Antibody Fv designs against the YueH-like protein of Jeotgalicoccus meleagridis

The target is the YueH-like protein from Jeotgalicoccus meleagridis, with this sequence: MKTASLKINNTLSTVYIMDYDNSYIISIPDITFSMKVNQEVTEEELFEEVVMYLFAFMDQDESEAASSIICSAIREI

The starting Fv, with its heavy chain (HC) and light chain (LC) each numbered sequentially, is: VH: QVQLVQSGAEVKKPGSSVKVSCKASGYTISDHAIHWVRQAPGQGLEWIGYIVQDLEYIEYNQKFKDKATITADESTNTAYMELSSLRSEDTAVYYCARSQGGLDYWGQGTLVTVSS VL: DIQMTQSPSTLSASVGDRVTITCSASSSRRFTHWYQQKPGKAPKLLIYTTSKLQSGVPARFSGSGSGTEFTLTISSLQPDDFATYYCHQRAYKGRTFGQGTKVEVK

Backbone model:
């Protein structure tokens, strides 16, 4: 399981990234966020999908910045 | 009542640096991303980069990552962009802009002229 | 890197004309924003998130599109609409403005 740090509302939150059956499970418990994405997607597809799910929790620029941070963490796996 | 006021025009020699300020009023600067955009004389708009303070995240256009340094100071409600190793090709109007959906408020622009 | 191509680069039109400006991206994009700029002025946001009209922008402006093709439409051109228009894409690897479309009097 990989972790990353993400600052949300001035609070440092942990992002959990778990391998599960050809997918990543990406979870941010502090904001009750969870999503599943296929490991075979391109990094651009991963970025866009994470943005789409995060948009319910933050504005568009924040979603894009947070997705970039998450994609960087996954790249290091 | 949202307003972005930029520092005044600068004339610089090649090889020097310049720091452009962008003071926000009517909102707290950390609540929205700040983008930097330039426009060379007679040319189109060119995106430089942005800062998302809540996430402590800065991203640069690849072209500018060794040229521009973007910062912000929440205590003075001011964003900054420093340009280093200035060349004549860096002569342009530099804008800061707030983002909410799109770039909804723009500074008045800062002309940076690089000449010998 | 994402490349944006606006079409046309220059458009001659008369008051009352319907004007359509196209923005093509080198790869699929989720959203496009549209800006108007007059000489000596900062750009002004018209349309955000492809089709949402910015507050204070006249209803004759509209946006649409998906994938790699996005459009800005002015349903009946007014004298105030002679300007340069830019599309702006949000992308995985940064942001890209189109090269601009100048709408000028015929």
């Amino acid at each position: 399981m990989k972790t990353a740090s993400l600052k949300i509302n001035n609070t440092l939150s942990t992002v959990y990234i778990m391998d599960y059956d050809n997918s990543y499970i990406i979870s941010i418990p502090d904001i009750t966020f969870s999503m599943k994405v296929n490991q075979e997607v391109t990094e651009e597809e991963l970025f866009e999908e994470v943005v789409m799910y995060l948009f319910a929790f933050m504005d568009q620029d924040e979603s894009e910045a947070a997705s970039s941070i998450i994609c960087s963490a996954i790249r290091e796996i | 009542q949202v307003q972005l006021v930029q520092s005044g025009a600068e004339v610089k020699k090649p090889g020097s640096s310049v720091k452009v300020s962008c003071k926000a009023s009517g909102y707290t600067i950390s609540d929205h991303a700040i983008h930097w955009v330039r426009q060379a004389p007679g040319q189109g708009l060119e995106w430089i980069g942005y800062i998302v303070q809540d996430l402590e995240y800065i991203e640069y256009n690849q072209k500018f990552k060794d040229k521009a340094t973007i910062t912000a100071d929440e205590s003075t409600n001011t964003a900054y962009m420093e340009l280093s190793s200035l060349r004549s090709e860096d002569t342009a109007v530099y804008y800061c802009a707030r983002s909410q959906g799109g770039l909804d408020y723009w500074g008045q622009g800062t002309l940076v002229t690089v000449s010998s | 890197d994402i490349q944006m191509t606006q079409s046309p680069s220059t458009l001659s039109a008369s008051v009352g004309d319907r004007v359509t400006i196209t923005c093509s991206a080198s790869s699929s994009r989720r959203f496009t924003h549209w800006y108007q700029q007059k000489p000596g002025k900062a750009p002004k946001l018209l349309i955000y998130t492809t089709s949402k009209l910015q507050s204070g922008v006249p209803a004759r402006f509209s946006g649409s599109g998906s994938g790699t093709e996005f459009t800005l439409t002015i349903s009946s051109l007014q004298p105030d609409d002679f300007a340069t228009y830019y599309c702006h894409q949000r992308a995985y690897k940064g942001r890209t403005f189109g090269q601009g479309t100048k709408v000028e009097v015929k």

All structures and binding effects described here are computed predictions, and none has been measured.

The first variant, HC Y57F, is predicted to bind about as tightly as the starting design. HC Tyr57, in CDR-H2, lies against Ala65, Ser68 and Ile69 on a target helix, and phenylalanine covers the same residues. This suggests that the ring does the work and the hydroxyl adds little. Nearby, HC Val52 loses contact with target Glu62 and HC Glu56 loses its salt bridge to target Lys7, at no evident net cost. The starting design remains the running best.

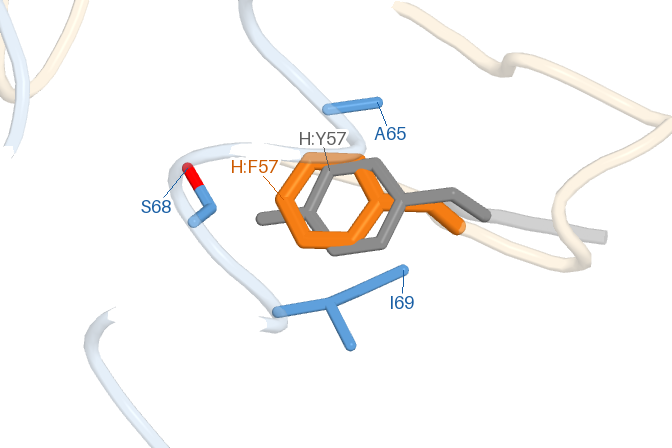
HC Y57F is shown beside target Ala65, Ser68 and Ile69, with the old side chain in gray, the new one in orange and the target residues in blue. These views use one predicted model apiece and draw its polar contacts as dashes; the text follows the consensus of the predictions, so the two can differ.

LC R95K, in CDR-L3, is predicted to stabilize the complex. Arg95 forms a salt bridge with target Glu64, whereas the lysine only grazes that residue in this model. Elsewhere, LC Arg30 settles against target Glu48 and HC Tyr50 draws away from target Asp61. These contacts do not readily explain the gain. Lysine keeps a positive charge near an acidic surface, and its slimmer tip may be easier to accommodate there. The substitution is carried forward in the new running best.

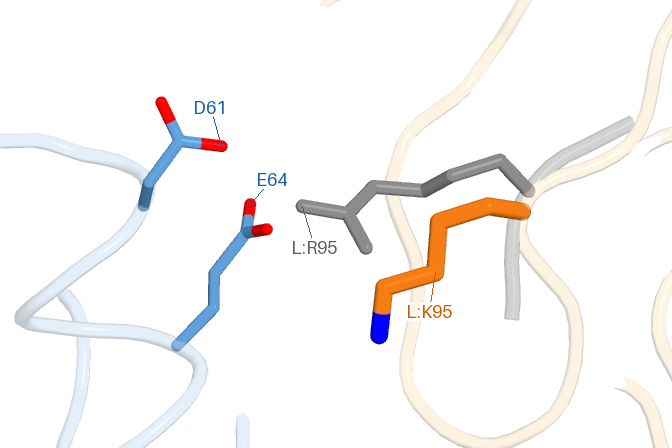
LC R95K is shown with target Asp61 and Glu64.

Combining HC Y57W, LC S28D and LC Y92W gives a variant predicted to bind more weakly than the running best. In CDR-L3, LC Tyr92 rests against target Glu43, Glu44 and Phe47 and hydrogen-bonds to Glu43. Tryptophan gives up that bond, makes a backbone hydrogen bond to target Glu44 and extends to Ser68, Cys71 and Ser72. HC Trp57 shifts along the target helix, leaving Ala65 and reaching Ser72. LC position 28 has no lasting target contact as either residue, although aspartate adds negative charge to a loop facing glutamates.

Meanwhile, HC His35 loses its hydrogen bond to target Asp61, and HC Val52 loses contact with Asp61 and Glu62. The larger rings may gain surface at the expense of the fit around target Asp61, but no substitution can be blamed individually, and none is kept.

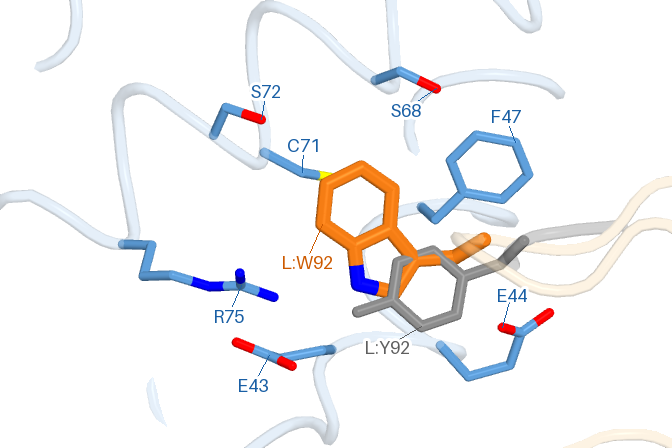
LC Y92W is shown with target Glu43, Glu44, Phe47, Ser68, Cys71, Ser72 and Arg75.

Predicted binding is essentially unchanged by LC R90F. In the running best, this CDR-L3 arginine forms salt bridges with target Asp61 and Glu64. Phenylalanine cannot make them and instead lies against target Gln60 and Glu64. HC Tyr50 gains contact with target Asp61 and LC Phe31 with Gln60, while LC Arg30 loses its close fit against Glu48. Added packing may offset the lost charge pairs, which suggests that a positive charge is not indispensable here. Arg90 is retained.

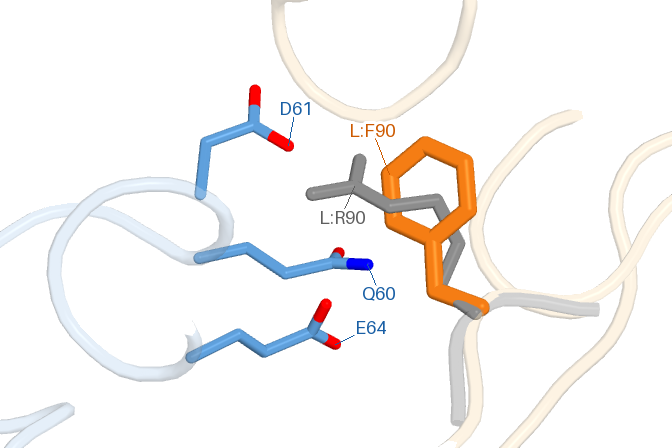
LC R90F is shown with target Gln60, Asp61 and Glu64.

With HC D54S, the Fv is predicted to bind more tightly. Asp54, in CDR-H2, holds its negative charge close to that of target Glu62. Serine removes this pairing and forms a hydrogen bond with the same glutamate, and no other contact changes. The likely explanation is that a small, neutral hydrogen-bond donor turns a repulsion into an attraction. This variant becomes the running best, carrying HC Ser54 along with LC Lys95.

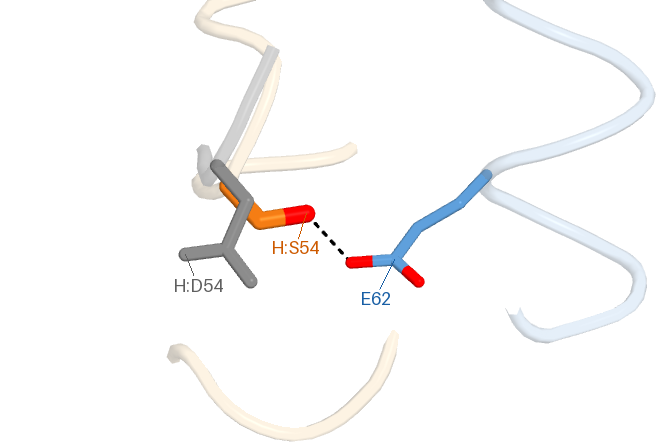
HC D54S is shown with target Glu62.

The set HC S54W, HC E59H and LC A91N is predicted to destabilize the complex substantially. Like serine, HC Trp54 hydrogen-bonds to target Glu62, and it also presses against Glu62 and Lys7. Its neighbors are disturbed, however. HC Val52 loses target Glu62, and HC Leu55 leaves Glu62 and Ala66 while gaining Lys7. The other substitutions are peripheral: HC His59 loses the faint contact that glutamate had with target Ser68, and LC Asn91 brushes target Phe47 and Glu48 where alanine brushed Phe47.

The bulky indole may be pushing CDR-H2 off its seat on the helix, though this variant does not isolate it. The running best is unchanged.

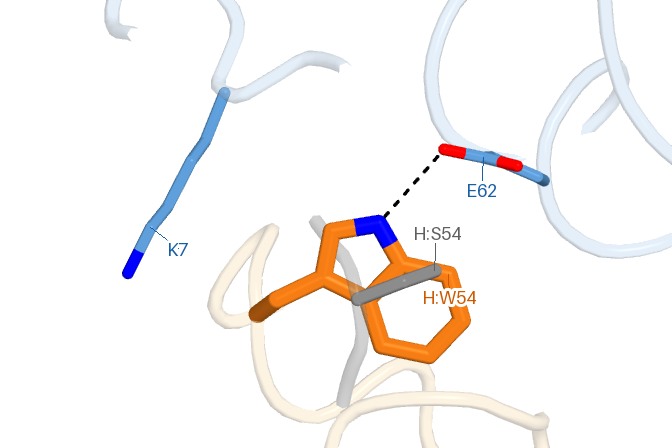
HC S54W is shown with target Lys7 and Glu62.

HC Q100K makes no appreciable difference to predicted binding. Gln100, in CDR-H3, only skims target Asp61, and the lysine makes no consistent contact with the target. An added positive charge might seem well suited to this acidic surface, but here it apparently finds no partner. Gln100 stays.

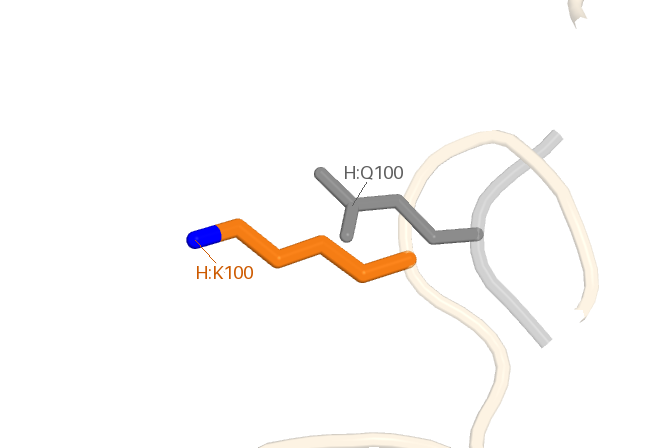
HC Q100K is shown with no target residue close enough to be drawn.

Together, HC E56D, HC G101N and LC H33I are predicted to stabilize the complex. HC Glu56, in CDR-H2, touches Lys7 on a target strand and forms a salt bridge with it, and the shorter aspartate preserves both interactions. HC Gly101 in CDR-H3 and LC His33 in CDR-L1 each have a marginal contact with target Gln60, which their replacements do not maintain.

No new contact accounts for the improvement. Aspartate may hold the salt bridge with less flexibility to lose, or the other substitutions may help shape the loops, but their contributions cannot be separated. All three pass into the new running best.

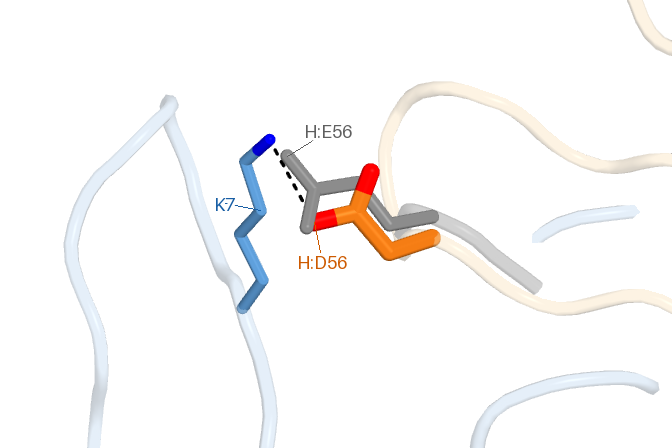
HC E56D is shown with target Lys7.

Much weaker binding is predicted for HC S99N. Ser99, in CDR-H3, hydrogen-bonds to target Asp61. Asparagine keeps a hydrogen bond and adds closer contact with that aspartate, while LC Arg90 loses contact with target Gln60 and LC Arg30 gains some with Glu48. The contacts alone would not suggest so large a penalty. Target Asp61 is already surrounded by HC Ala33, His35 and Val52 and LC Arg90, so the larger amide probably crowds a site that a hydroxyl fits well. Ser99 is kept.

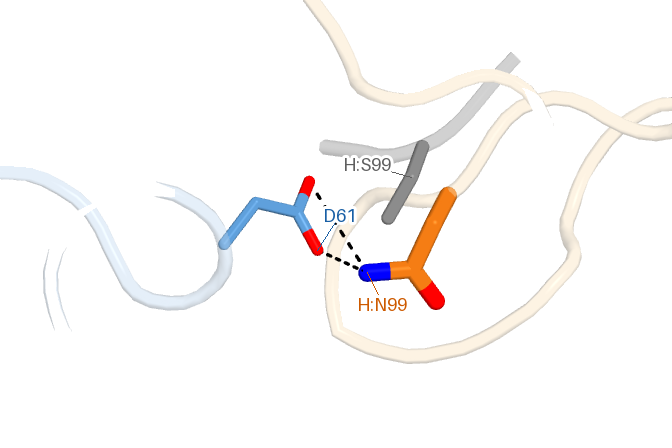
HC S99N is shown with target Asp61.

HC Y57F, now made in the current running best, again leaves the predicted stability of the complex about the same. Phenylalanine reproduces the tyrosine's contacts with target Ala65, Ser68 and Ile69, and this time nothing else shifts. The hydroxyl thus appears dispensable in both backgrounds, but removing it brings no advantage, and Tyr57 remains.

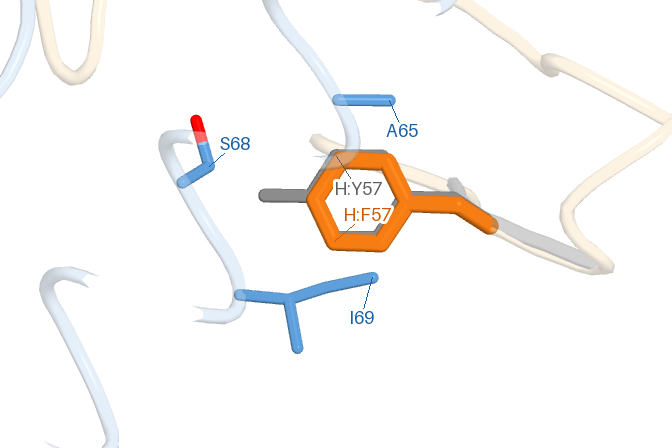
HC Y57F is shown against target Ala65, Ser68 and Ile69.

A variant carrying HC Y57F, HC Q100K and LC R90S is predicted to bind far more weakly. LC Arg90 lies against target Gln60 and Glu64 and forms salt bridges with Asp61 and Glu64, whereas serine offers only a hydrogen bond to Glu64. HC Lys100 hovers at the edge of target Asp59, Gln60 and Asp61. CDR-H2 also loosens, with HC Phe57 and Leu55 both losing target Ala65 and HC Asp56 parting from Lys7. LC Tyr92 gains a hydrogen bond to target Glu43.

Each HC substitution has been neutral alone, so suspicion falls on LC R90S, although a combined effect is possible. Serine supplies neither the charge of arginine nor the bulk of the tolerated phenylalanine. The variant is set aside.

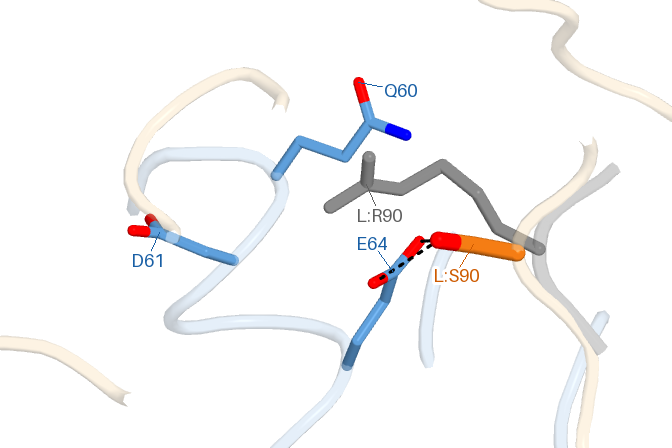
LC R90S is shown with target Gln60, Asp61 and Glu64.

Made alone in the current running best, HC Q100K is predicted neither to stabilize nor to destabilize the complex noticeably. Lysine, like glutamine, just reaches target Asp61 and forms no salt bridge. LC Arg30 gains contact with target Glu48 as LC Arg90 loses contact with Gln60. The same shifts accompanied HC S99N, so they are unlikely to explain that variant's large loss. The running best keeps Gln100.

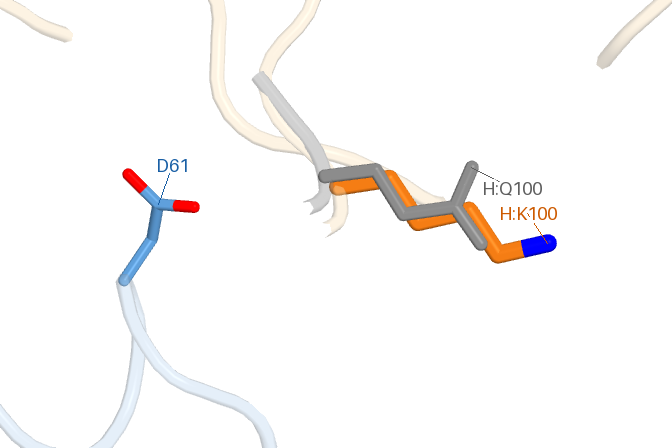
HC Q100K is shown with target Asp61.

The substitutions HC Y50F, LC R29K and LC R90Q are jointly predicted to destabilize the complex. In CDR-L1, LC Arg29 forms salt bridges with target Glu44 and Glu48, but lysine reaches only Glu44. LC Gln90 replaces the arginine's salt bridges and packing with a hydrogen bond to target Asp61. HC Phe50 sits more closely against that aspartate than the tyrosine did. In addition, HC Asp56 fits less closely against target Lys7, and LC Tyr92 loses its contact with Ser68 and its backbone hydrogen bond to Glu44.

Arginine's broad guanidinium group can span neighboring carboxylates, and losing that ability at both LC positions is a plausible cause, though neither substitution is tested alone. None of the three is adopted.

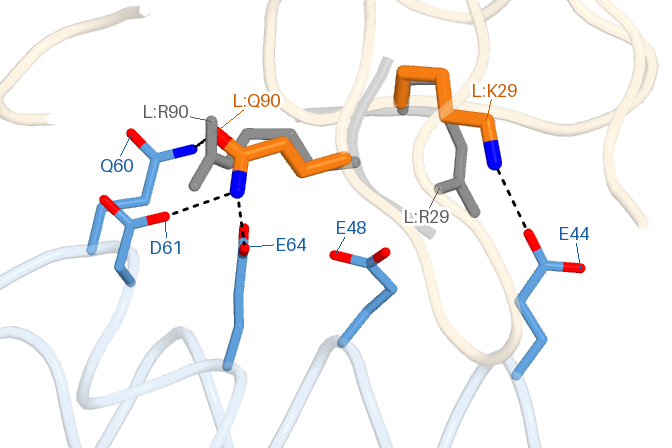
LC R90Q and LC R29K are shown with target Glu44, Glu48, Gln60, Asp61 and Glu64.

When HC Y57F and HC Q100K are joined by LC R30G, the Fv is predicted to bind more weakly. HC Phe57 keeps the tyrosine's contacts, and HC Lys100 remains on the fringe of target Asp61. Glycine at LC position 30 removes the salt bridge to target Glu48, and other contacts go with it: LC Arg29 loses its bridge to Glu44, LC Phe31 leaves Gln60, and LC Tyr92 trades its backbone hydrogen bond to Glu44 for a hydrogen bond to Glu43. HC Tyr50 moves closer to target Asp61.

Since both HC substitutions are neutral alone, LC R30G is the likeliest cause, perhaps through both lost charge and a more flexible CDR-L1. The running best stands.

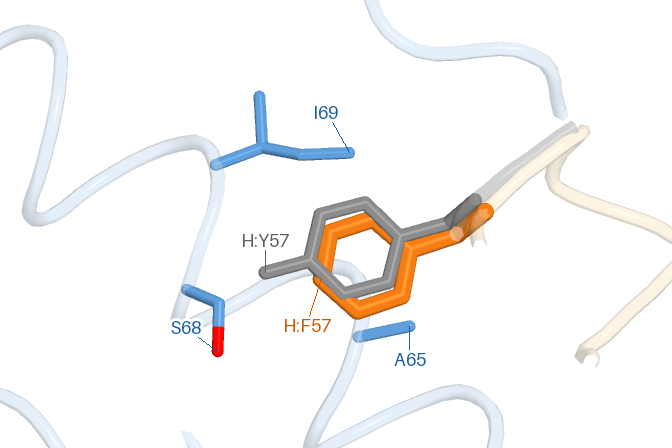
HC Y57F is shown next to target Ala65, Ser68 and Ile69.

HC Y57R is predicted to destabilize the complex. Arginine still touches target Ala65 and Ile69, but it loses the tyrosine's contact with Ser68 and gains no salt bridge. Although much of the binding site is acidic, this patch is uncharged. Given that phenylalanine is tolerated, the position seems to suit a flat aromatic ring better than a flexible, charged chain. Tyr57 is retained.

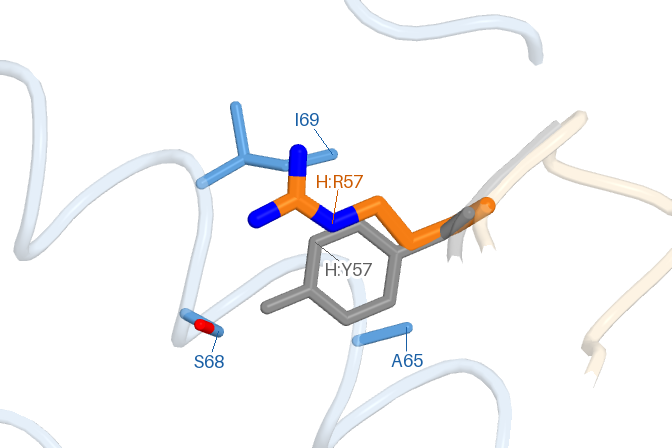
HC Y57R is shown with target Ala65, Ser68 and Ile69.

For HC V52I, the prediction is a strongly destabilized complex. Val52, in CDR-H2, nestles against target Asp61, Glu62 and Ala65. Isoleucine keeps Asp61 and Glu62 but loses Ala65. HC Leu55 also lifts away from target Ala65 and Ala66, and HC Asp56 loses its salt bridge to Lys7, while LC Tyr92 gains a hydrogen bond to Glu43. A single extra methylene group appears to be enough to prop the loop away from the helix, which implies a very close fit for valine. Val52 stays.

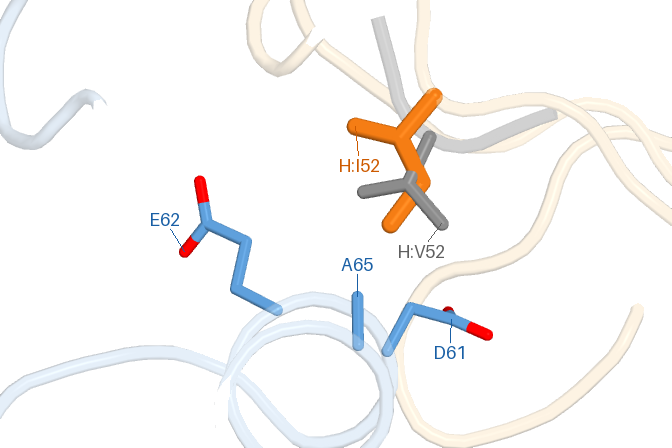
HC V52I is shown with target Asp61, Glu62 and Ala65.

The combination of HC Q100K, LC R30G and LC R90S is predicted to bind more weakly than the running best. LC Gly30 cannot bridge to target Glu48, LC Ser90 has only a hydrogen bond to Glu64 in place of the arginine's interactions, and HC Lys100 merely skirts Asp59 and Gln60. LC Arg29 lies against target Glu48 but loses its salt bridge there, and HC Asp56 separates from Lys7. New contacts from LC Ser27 to target Glu44, a hydrogen bond, and from HC Tyr50 to Asp61 apparently do not make up the difference.

The result fits a role for the LC arginines. The penalty is smaller than in the earlier variant containing LC R90S, however, so these effects may not simply add. The variant is not carried forward.

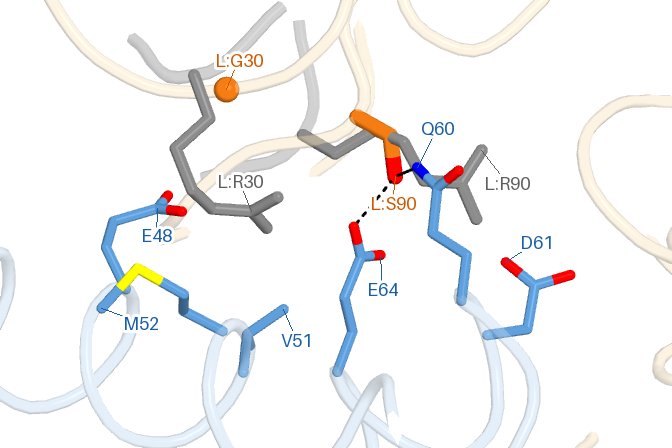
LC R90S and LC R30G are shown with target Glu48, Val51, Met52, Gln60, Asp61 and Glu64.

HC A33G, HC Q100K and LC R30G together are predicted to destabilize the complex. The methyl group of HC Ala33, in CDR-H1, rests against target Asp61, and glycine leaves only a slight contact. LC Gly30 again gives up the salt bridge to target Glu48, and HC Lys100 moves from the edge of Asp61 to that of Gln60. LC Phe31 loses target Gln60, and LC Lys95, which bridges to Glu64 in the running best, loses that interaction. On the favorable side, HC Tyr50 gains contact with target Asp61 and LC Lys93 moves away from the like charge of Arg75.

Every variant containing LC R30G is predicted to bind more weakly, so the cost of HC A33G itself remains uncertain. These substitutions are dropped.

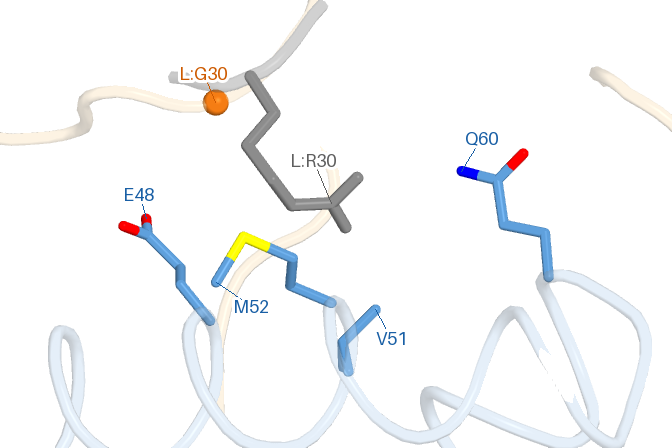
LC R30G is shown with target Glu48, Val51, Met52 and Gln60.

The best design overall carries HC D54S, E56D and G101N with LC H33I and R95K. It is predicted to bind much more tightly than the starting Fv, and its interface is modelled with confidence. Its sequence is: VH: QVQLVQSGAEVKKPGSSVKVSCKASGYTISDHAIHWVRQAPGQGLEWIGYIVQSLDYIEYNQKFKDKATITADESTNTAYMELSSLRSEDTAVYYCARSQNGLDYWGQGTLVTVSS VL: DIQMTQSPSTLSASVGDRVTITCSASSSRRFTIWYQQKPGKAPKLLIYTTSKLQSGVPARFSGSGSGTEFTLTISSLQPDDFATYYCHQRAYKGKTFGQGTKVEVK

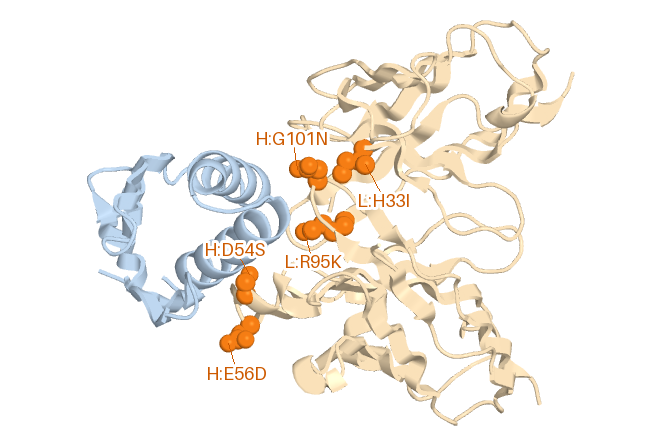
The whole final complex is shown with the target in pale blue, the binder in pale orange and the side chains that differ from the start as orange spheres.

Against this target, the predictions favor a close fit of small side chains around its Asp61, Glu62 and Ala65. HC Ser99 and His35 hydrogen-bond to target Asp61, with HC Ala33 and Val52 alongside, and even modest enlargement at HC position 52 or 99 is heavily penalized. HC position 54 favors a small, neutral hydrogen-bond donor over an acid beside target Glu62. Farther along, HC Leu55 covers target Leu6, Ala65 and Ala66, an acid at HC position 56 pairs with Lys7, and tyrosine or phenylalanine at HC position 57 covers Ala65, Ser68 and Ile69.

On the light chain, the predictions favor keeping LC Arg29 and Arg30 opposite target Glu44 and Glu48, and LC Tyr92 against the surface around target Phe47, although the evidence for these comes from combined substitutions. LC position 90 accepts arginine or phenylalanine near target Gln60 and Glu64, while the variants with serine or glutamine there fare worse. Lysine is preferred to arginine at LC position 95. Positive charge appears useful only where it has an acidic partner, since it adds nothing at HC position 100 and costs predicted affinity at HC position 57. The things to avoid are extra bulk in the tightly fitted HC positions, negative charge next to target Glu62, and stripping the LC arginines down to small residues.